# Nanobody design against an Asp23/Gls24 family protein

The target was an Asp23/Gls24 family envelope stress response protein from Bacillota.

Target sequence: MVLKTSGDLGEVTISNNVISEIAGAVATKCYGVVGMASRNKKDGIVNLLKPDSMTKGISITVEEGGVIVEIHLIVEYGININTICKSIVNRVRYTIENTVGIKVNRINVRVEGVRVD

Starting nanobody, numbered sequentially along the chain: QVQLQESGGGLVQAGGSLKLSCTASGLTLSTADVGWFRQIARKKREFVASISSSDGSINYLDSVKGRFIISRDDAKNTLYLQMNSLKPEDTAVYYCAAEEVYPDGLTYSVSFYWGQGTQVTVSS

Predicted starting complex, target first:
């Protein structure tokens, strides 16, 4: 899916892959995040995604006025999930809006699993 | 349907005052993180002031501390920004902003709402 935006620099076409790559890179650098996750539809098993496939854990929905970003994660055990999610939301929103120039209307963070060490 | 509507902008002489208002519908401001941002021409949107939903703490951009006062009237569901001792560099479009957290078990969701903005112009 391709998002078009207009501004001072004219019309810019931005792919969902670019937004997804930014979201994945930012989210995986946040404290307490093990990595991006995907859930296998056949058996329901949650997989930790390798760096080159991180965007499989991210969905972008384009709506009027902005985008909705859905992020699927595995986090470390014993971490305050609400605090981590708040940090992730803030950093992802900031980076997308300031780097890409697209408004973010909503961020959904889904914790798919917890790594126990 | 969430809507934020700003008012109170205009043209004012340097040293003067303005009071901005932001009325919300579809969203209760007392339970949301709320604030004011501004956009100066050719610059990124800049934080001005906020009120935290968790403890009511108030934060200001350093350059407006002591001159601007953020407040909220819960009965009117309205956020205010009293701007005193205005300077030409305060000229900007001022935006009301709110963040609403939706708890849903395994999902942590935040929606971001903006008003349409109100122009403040400070002449020298």
């Amino acid at each position: 899916m391709v998002l078009k935006t207009s501004g001072d620099l004219g019309e810019v076409t931005i792919s969902n892959n670019v937004i997804s790559e930014i979201a994945g890179a930012v989210a995986t650098k946040c404290y307490g995040v093990v990595g991006m996750a995907s859930r296998n539809k056949k058996d329901g098993i949650v997989n930790l995604l390798k760096p080159d496939s991180m965007t499989k854990g991210i969905s972008i929905t384009v709506e009027e006025g902005g985008v909705i970003v859905e992020i699927h994660l595995i986090v470390e055990y014993g971490i305050n999930i609400n605090t981590i999610c708040k940090s992730i939301v803030n950093r992802v929103r900031y980076t997308i809006e300031n780097t890409v120039g697209i408004k973010v209307n909503r961020i959904n963070v889904r914790v798919e699993g917890v790594r126990v060490d | 349907q969430v809507q934020l509507q700003e008012s109170g902008g205009g043209l004012v002489q340097a040293g003067g005052s303005l009071k901005l208002s932001c009325t919300a519908s579809g969203l209760t401001l007392s339970t949301a993180d709320v604030g004011w941002f501004r956009q100066i021409a050719r610059k990124k949107r800049e934080f001005v002031a906020s009120i935290s939903s968790s403890d009511g703490s108030i934060n200001y951009l350093d350059s407006v501390k002591g001159r601007f006062i953020i407040s909220r009237d819960d009965a009117k569901n309205t956020l205010y920004l009293q701007m005193n001792s205005l300077k030409p560099e305060d000229t900007a479009v001022y935006y009301c902003a709110a963040e609403e957290v939706y708890p849903d078990g395994l999902t942590y969701s935040v929606s971001f709402y903006w008003g349409q903005g109100t122009q403040v112009t400070v002449s020298s």

All structures and binding effects described here were computed predictions, not measurements.

## Step 1

Swapping serine 109 to glutamate and valine 110 to isoleucine in the binder's CDR3 loop sharply decreased predicted affinity. Ser109 had hydrogen-bonded to target Asn108, while Val110 had rested against target Val89 and paired its backbone with target Ile107. The variant could not be placed reliably, so neither swap could be singled out. The starting nanobody remained the working design.

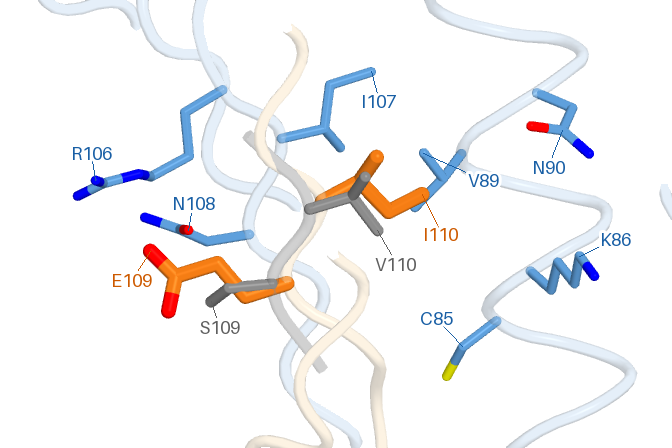
Valine 110 to isoleucine and serine 109 to glutamate on the earlier pose, with old side chains gray, new ones orange and target residues, including Val89 and Asn108, blue. In every panel, a dashed line is a polar contact in that particular model; the description keeps to bonds found in a majority of the models.

## Step 2

Tyrosine 102 to aspartate and phenylalanine 112 to asparagine, both in CDR3, had a strongly negative predicted effect. Tyr102 had only grazed target Arg106, but Phe112 had nestled among target Val89, Arg93 and Val104 through Ile107, with a backbone hydrogen bond to Asn105. No dependable complex emerged, perhaps because a small polar amide could not replace the ring.

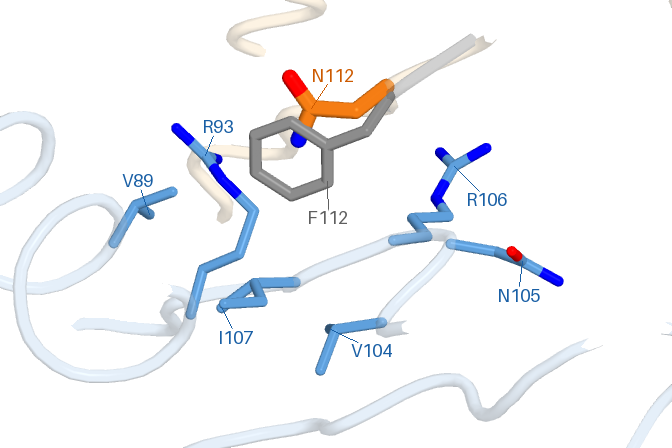
Phenylalanine 112 to asparagine, with target Val89, Arg93 and Val104 through Ile107.

## Step 3

With threonine 31 to serine in CDR1 and phenylalanine 112 to isoleucine, predicted affinity decreased steeply. Thr31 had made no lasting target contact, which cast suspicion on the loss of Phe112. Isoleucine is hydrophobic but branched rather than flat, so shape may have mattered, though the variant's placement was too uncertain to tell.

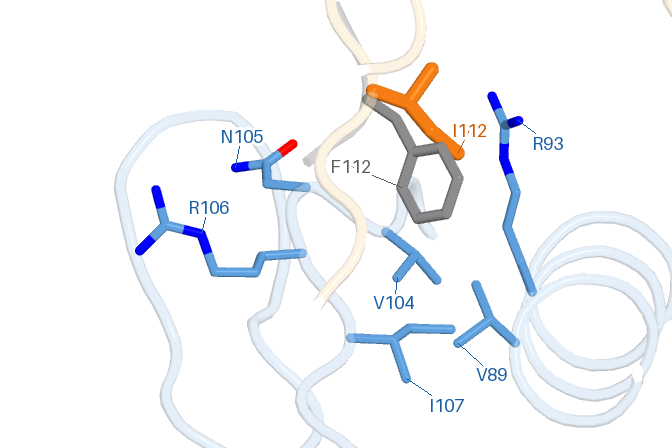
Phenylalanine 112 to isoleucine on the earlier pose, near target Val89, Arg93 and Val104.

## Step 4

The predicted effect of tyrosine 108 to methionine with phenylalanine 112 to asparagine was strongly negative. In CDR3, Tyr108 had lain against target helix residues Asn82, Cys85, Lys86 and Val89, its backbone bonded to target Val109. Removing both rings probably cost much of the loop's hydrophobic contact, and no clear binding mode was found.

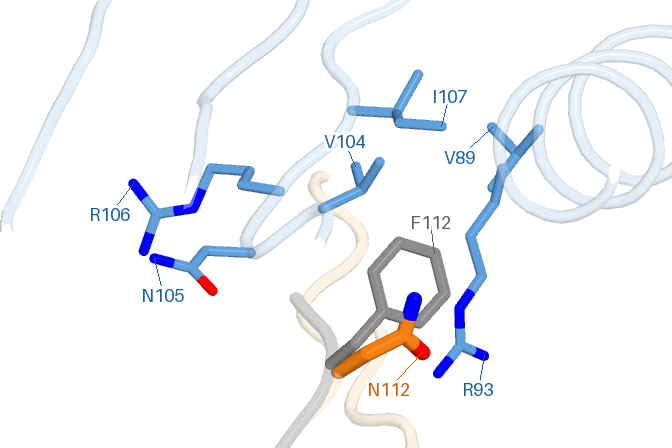
Phenylalanine 112 to asparagine on the earlier pose, beside target Val89, Arg93 and Ile107.

## Step 5

Swapping tyrosine 108 to histidine and phenylalanine 112 to tryptophan greatly decreased predicted affinity. Both binder positions stayed aromatic, yet the variant lacked a trustworthy pose. Histidine is smaller and more polar than tyrosine, and tryptophan is bulkier than phenylalanine, so either may have fitted poorly beside the target helix.

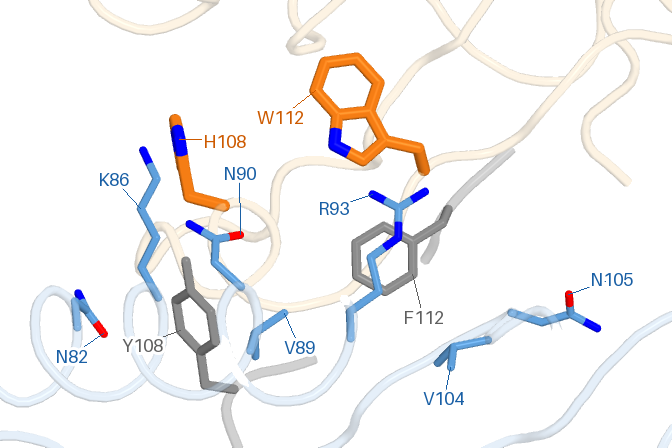
Phenylalanine 112 to tryptophan and tyrosine 108 to histidine on the earlier pose, with target Asn82, Lys86, Val89 and Arg93.

## Step 6

Serine 54 to lysine in CDR2, paired with phenylalanine 112 to isoleucine, had a large negative predicted effect. Ser54 had no stable contact with the target, and the variant's contacts could not be established. Isoleucine at 112 had now fared badly with two different companion swaps, suggesting that the missing ring was the common cause.

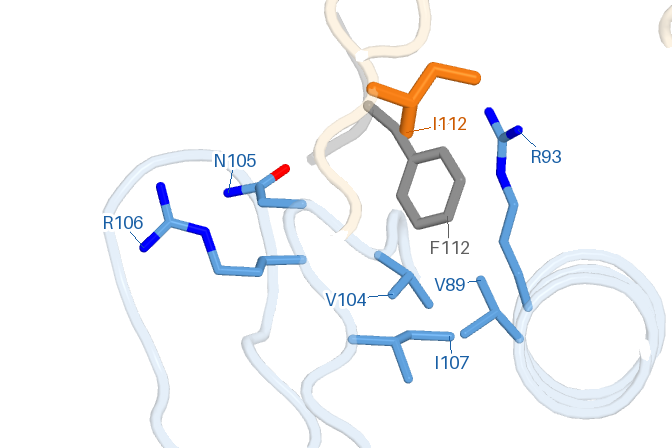
Phenylalanine 112 to isoleucine on the earlier pose, among target Arg93, Val104, Asn105 and Ile107.

## Step 7

Predicted affinity decreased greatly with tyrosine 108 to tryptophan and serine 109 to proline. Binder Tyr108 and Val110 had paired their backbones with a target strand, and Ser109 between them had bonded to target Asn108. Proline lacks the hydroxyl and may have distorted this stretch, or tryptophan may have crowded the helix. Without a reliable pose, both explanations stayed open.

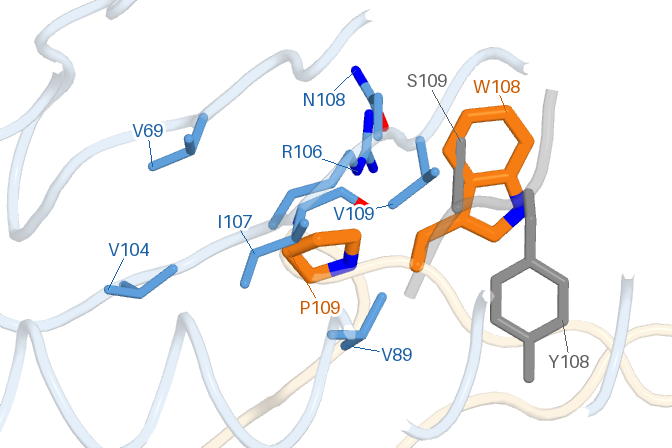
Tyrosine 108 to tryptophan and serine 109 to proline on the earlier pose, with target Val89, Ile107, Asn108 and Val109.

## Step 8

Leucine 106 to tryptophan and tyrosine 108 to phenylalanine, both in CDR3, left predicted affinity essentially unchanged. Phe108 preserved the tyrosine's contacts, suggesting that the hydroxyl was dispensable. Trp106 kept the backbone bond to target Val111 and added contact with target Ile81, Val111 and Val114. Binder Asp33 gained a salt bridge to target Lys86, while binder Lys44 lost its hydrogen bond to target Asn98. Neither swap was kept.

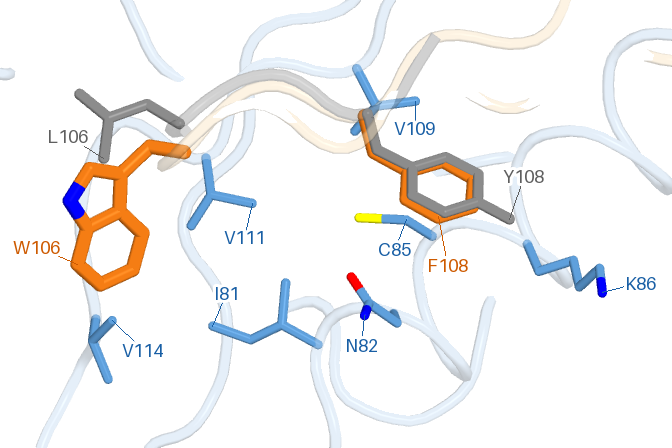
Tyrosine 108 to phenylalanine and leucine 106 to tryptophan, with target Ile81, Cys85, Lys86, Val111 and Val114.

## Step 9

For tyrosine 102 to phenylalanine with serine 111 to phenylalanine, the predicted effect was negative. Ser111 in CDR3 had hydrogen-bonded to target Arg106, which Tyr102 had just brushed. A phenyl ring cannot supply that bond, a possible reason for the decrease, but the new complex was too poorly defined to confirm it.

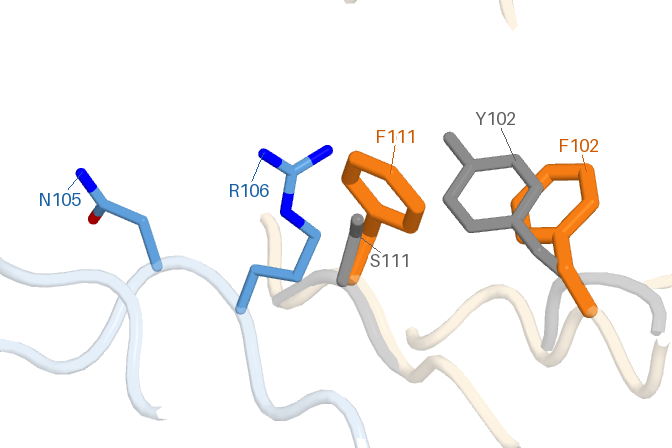
Serine 111 and tyrosine 102 each swapped to phenylalanine, beside target Asn105 and Arg106.

## Step 10

Swapping valine 101 to threonine and tyrosine 102 to asparagine increased predicted affinity. Neither new CDR3 residue held a steady target contact. Elsewhere, binder framework residue Arg45 no longer sat near target Lys103, and binder Ser109 lost its close fit against target Asn108 but kept the hydrogen bond. Less repulsion between the positive charges may have helped, though the contacts offered no direct explanation. Both swaps entered the working design.

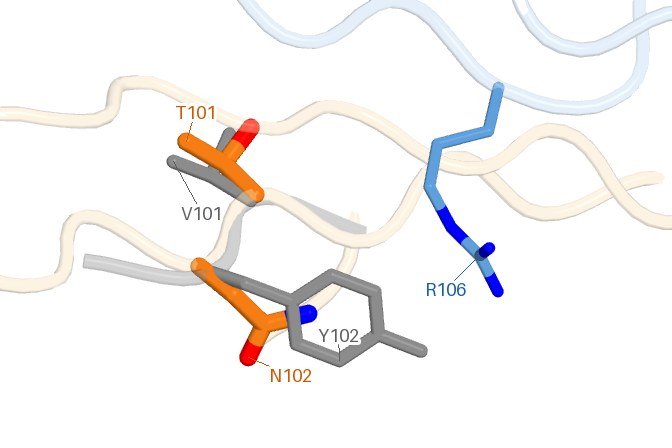
Tyrosine 102 to asparagine and valine 101 to threonine, with target Arg106.

## Step 11

Valine 110 to asparagine and phenylalanine 112 to leucine together decreased predicted affinity. Asn110 retained the valine's contacts and added a hydrogen bond to target Arg93. Leu112 kept its backbone bond and still met Arg93, but gave up the ring's contact with target Val104 through Ile107. Binder Glu99 also lost its salt bridge to Arg93. These losses probably outweighed the gains, which included binder Leu106 settling against target Val111.

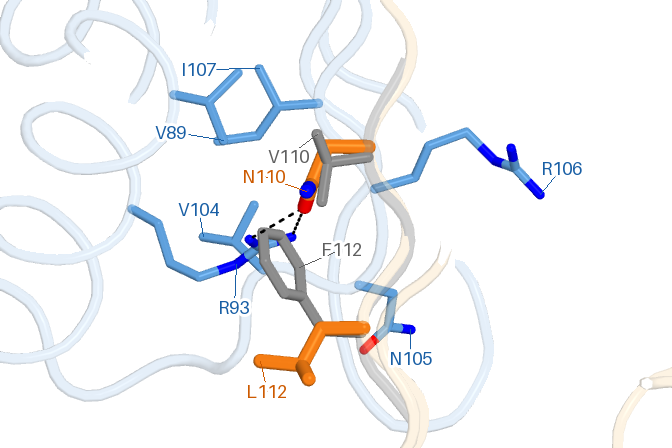
Phenylalanine 112 to leucine and valine 110 to asparagine, with target Val89, Arg93 and Val104 through Ile107.

## Step 12

Serine 109 to methionine with valine 110 to phenylalanine had a strongly negative predicted effect. Met109 lay against target Asn108 and Arg110 without the serine's hydrogen bond. The binder shifted: Phe110 reached target Cys85 and Lys86 as well as Val89, and its backbone partner changed from target Ile107 to Val109. Binder Glu99 lost its salt bridge and Leu106 its backbone bond. Despite new contacts elsewhere, the ring may have done harm by pushing the paired strands out of register.

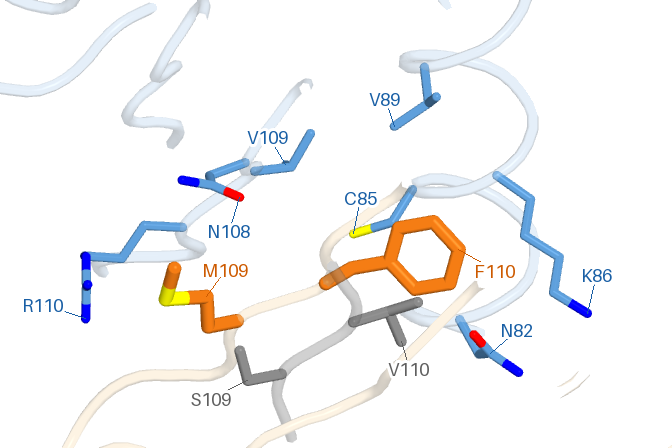
Valine 110 to phenylalanine and serine 109 to methionine, with the old binder laid onto the new pose near target Cys85, Val89, Asn108 and Arg110.

## Step 13

The predicted effect of threonine 31 to serine with proline 103 to serine was positive. Binder position 31 had no persistent target contact before or after, and Ser103 in CDR3 gained only a glancing touch on target Asn82. Removing proline may have relaxed the loop, but the contacts did not explain the gain. The working design took on both swaps.

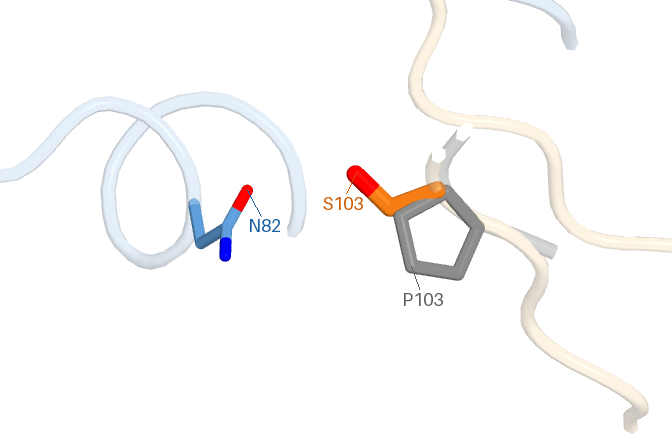
Proline 103 to serine, with target Asn82.

## Step 14

After swapping leucine 106 to glutamine and tyrosine 108 to histidine, predicted affinity decreased sharply. Leu106 had only skimmed the target in the working design, whereas Gln106 hydrogen-bonded to target Arg110 and the Val111 backbone. However, the pose moved, and His108 kept its backbone bond but touched only Cys85 on the target helix, losing Asn82, Lys86 and Val89. The added polar bonds apparently could not make up for that loss.

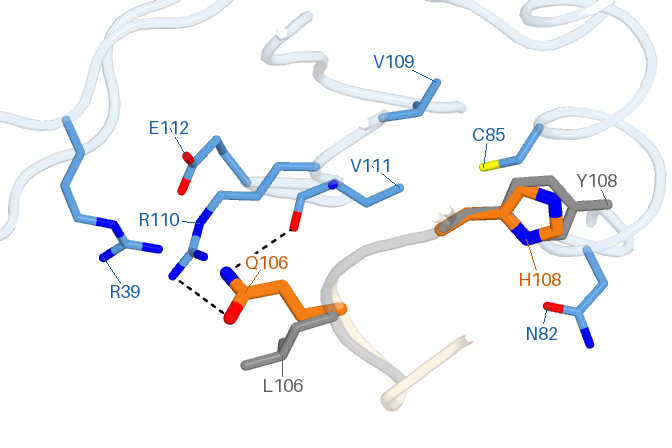
Tyrosine 108 to histidine and leucine 106 to glutamine, with target Asn82, Cys85, Arg110 and Val111.

## Step 15

Predicted affinity increased with leucine 106 to glycine and threonine 107 to tryptophan in CDR3. Thr107 had leaned only on target Asn108, while Trp107 spread across target Glu70, His72, Asn108, Val109 and Arg110. Gly106, like the leucine, made little contact, and the backbone of binder Gly105 gained a hydrogen bond to target Arg110. The broad indole probably suited this face of the strands, with glycine perhaps giving it room. Both swaps were carried into the working design.

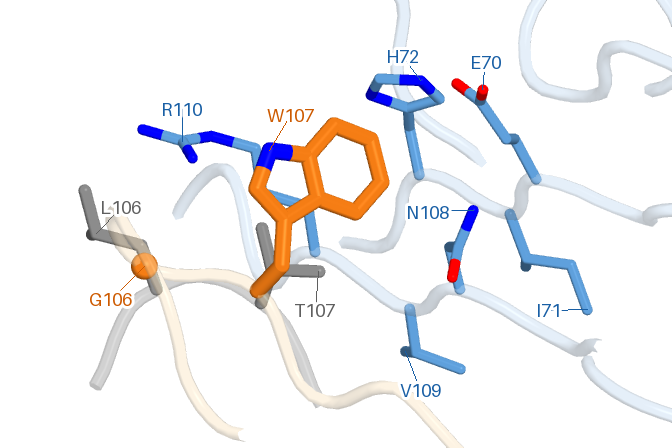
Threonine 107 to tryptophan and leucine 106 to glycine, with target Glu70, His72, Asn108 and Arg110.

## Step 16

Glycine 105 to proline and serine 109 to aspartate produced a large decrease in predicted affinity. Pro105 lost the backbone hydrogen bond to target Arg110, and binder Trp107 parted from target His72. Asp109 still touched target Asn108 but exchanged its hydrogen bond there for a salt bridge to Arg110, while binder Gly106 gained a backbone bond to target Val111. Proline may have bent the loop unfavorably, or the serine's bond may have mattered more than the new pairings.

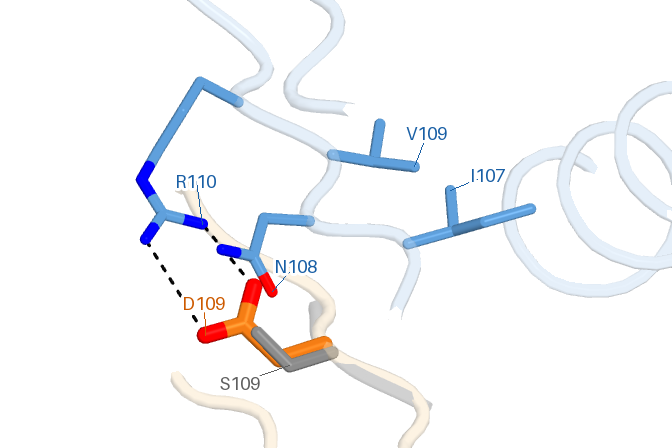
Serine 109 to aspartate, beside target Ile107 through Arg110.

## Step 17

With glycine 105 to alanine and valine 110 to tryptophan, the predicted effect was strongly negative. Ala105 preserved the bond to target Arg110. Trp110 kept the valine's contacts and extended to target Cys85, Lys86 and Val109, but binder Tyr108 lost its hold on Lys86 and Val89. The two rings seemed to compete for the same patch of helix. A new salt bridge from binder Glu99 to target Lys86 and a hydrogen bond from the binder's Phe112 backbone to target Lys103 did not compensate.

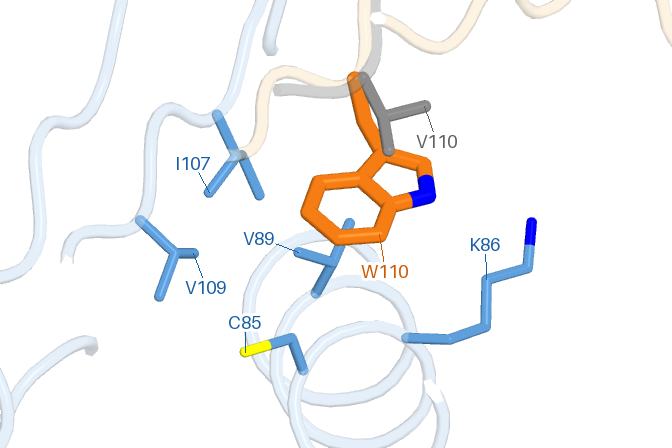
Valine 110 to tryptophan, with target Cys85, Lys86, Val89 and Val109.

## The final design

The best design was the working design from step 15. It carried threonine 31 to serine, valine 101 to threonine, tyrosine 102 to asparagine, proline 103 to serine, leucine 106 to glycine and threonine 107 to tryptophan. Its predicted affinity was far above that of the starting nanobody, and its interface was modelled with confidence.

Final sequence: QVQLQESGGGLVQAGGSLKLSCTASGLTLSSADVGWFRQIARKKREFVASISSSDGSINYLDSVKGRFIISRDDAKNTLYLQMNSLKPEDTAVYYCAAEETNSDGGWYSVSFYWGQGTQVTVSS

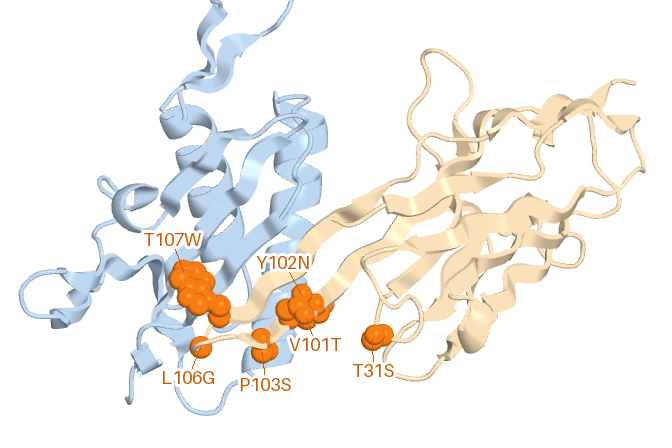
The whole final complex, with the target pale blue, the binder pale orange and side chains that differ from the start as orange spheres.

## What the target wanted from a binder

The predictions favored a CDR3 running alongside a target strand, with the backbones of binder positions 108, 110 and 112 bonded to target Val109, Ile107 and Asn105, respectively. Because swaps came in pairs, the preferences at single positions remained inferences.

On the helix side, the favored binder residues were tyrosine or phenylalanine at 108, a compact valine at 110 and phenylalanine at 112. Over the strands, they were a broad tryptophan at 107 and small polar serines at 109 and 111, next to target Asn108 and Arg106. Earlier in the loop, polar residues at 101 to 103 and glycine at 106 accompanied predicted gains.

The predictions argued against replacing binder Phe112, adding bulk at 110, placing histidine at 108 or introducing proline at 105 or 109. Extra hydrogen bonds and salt bridges did not rescue predicted affinity when the aromatic contacts or the backbone pairing were disturbed.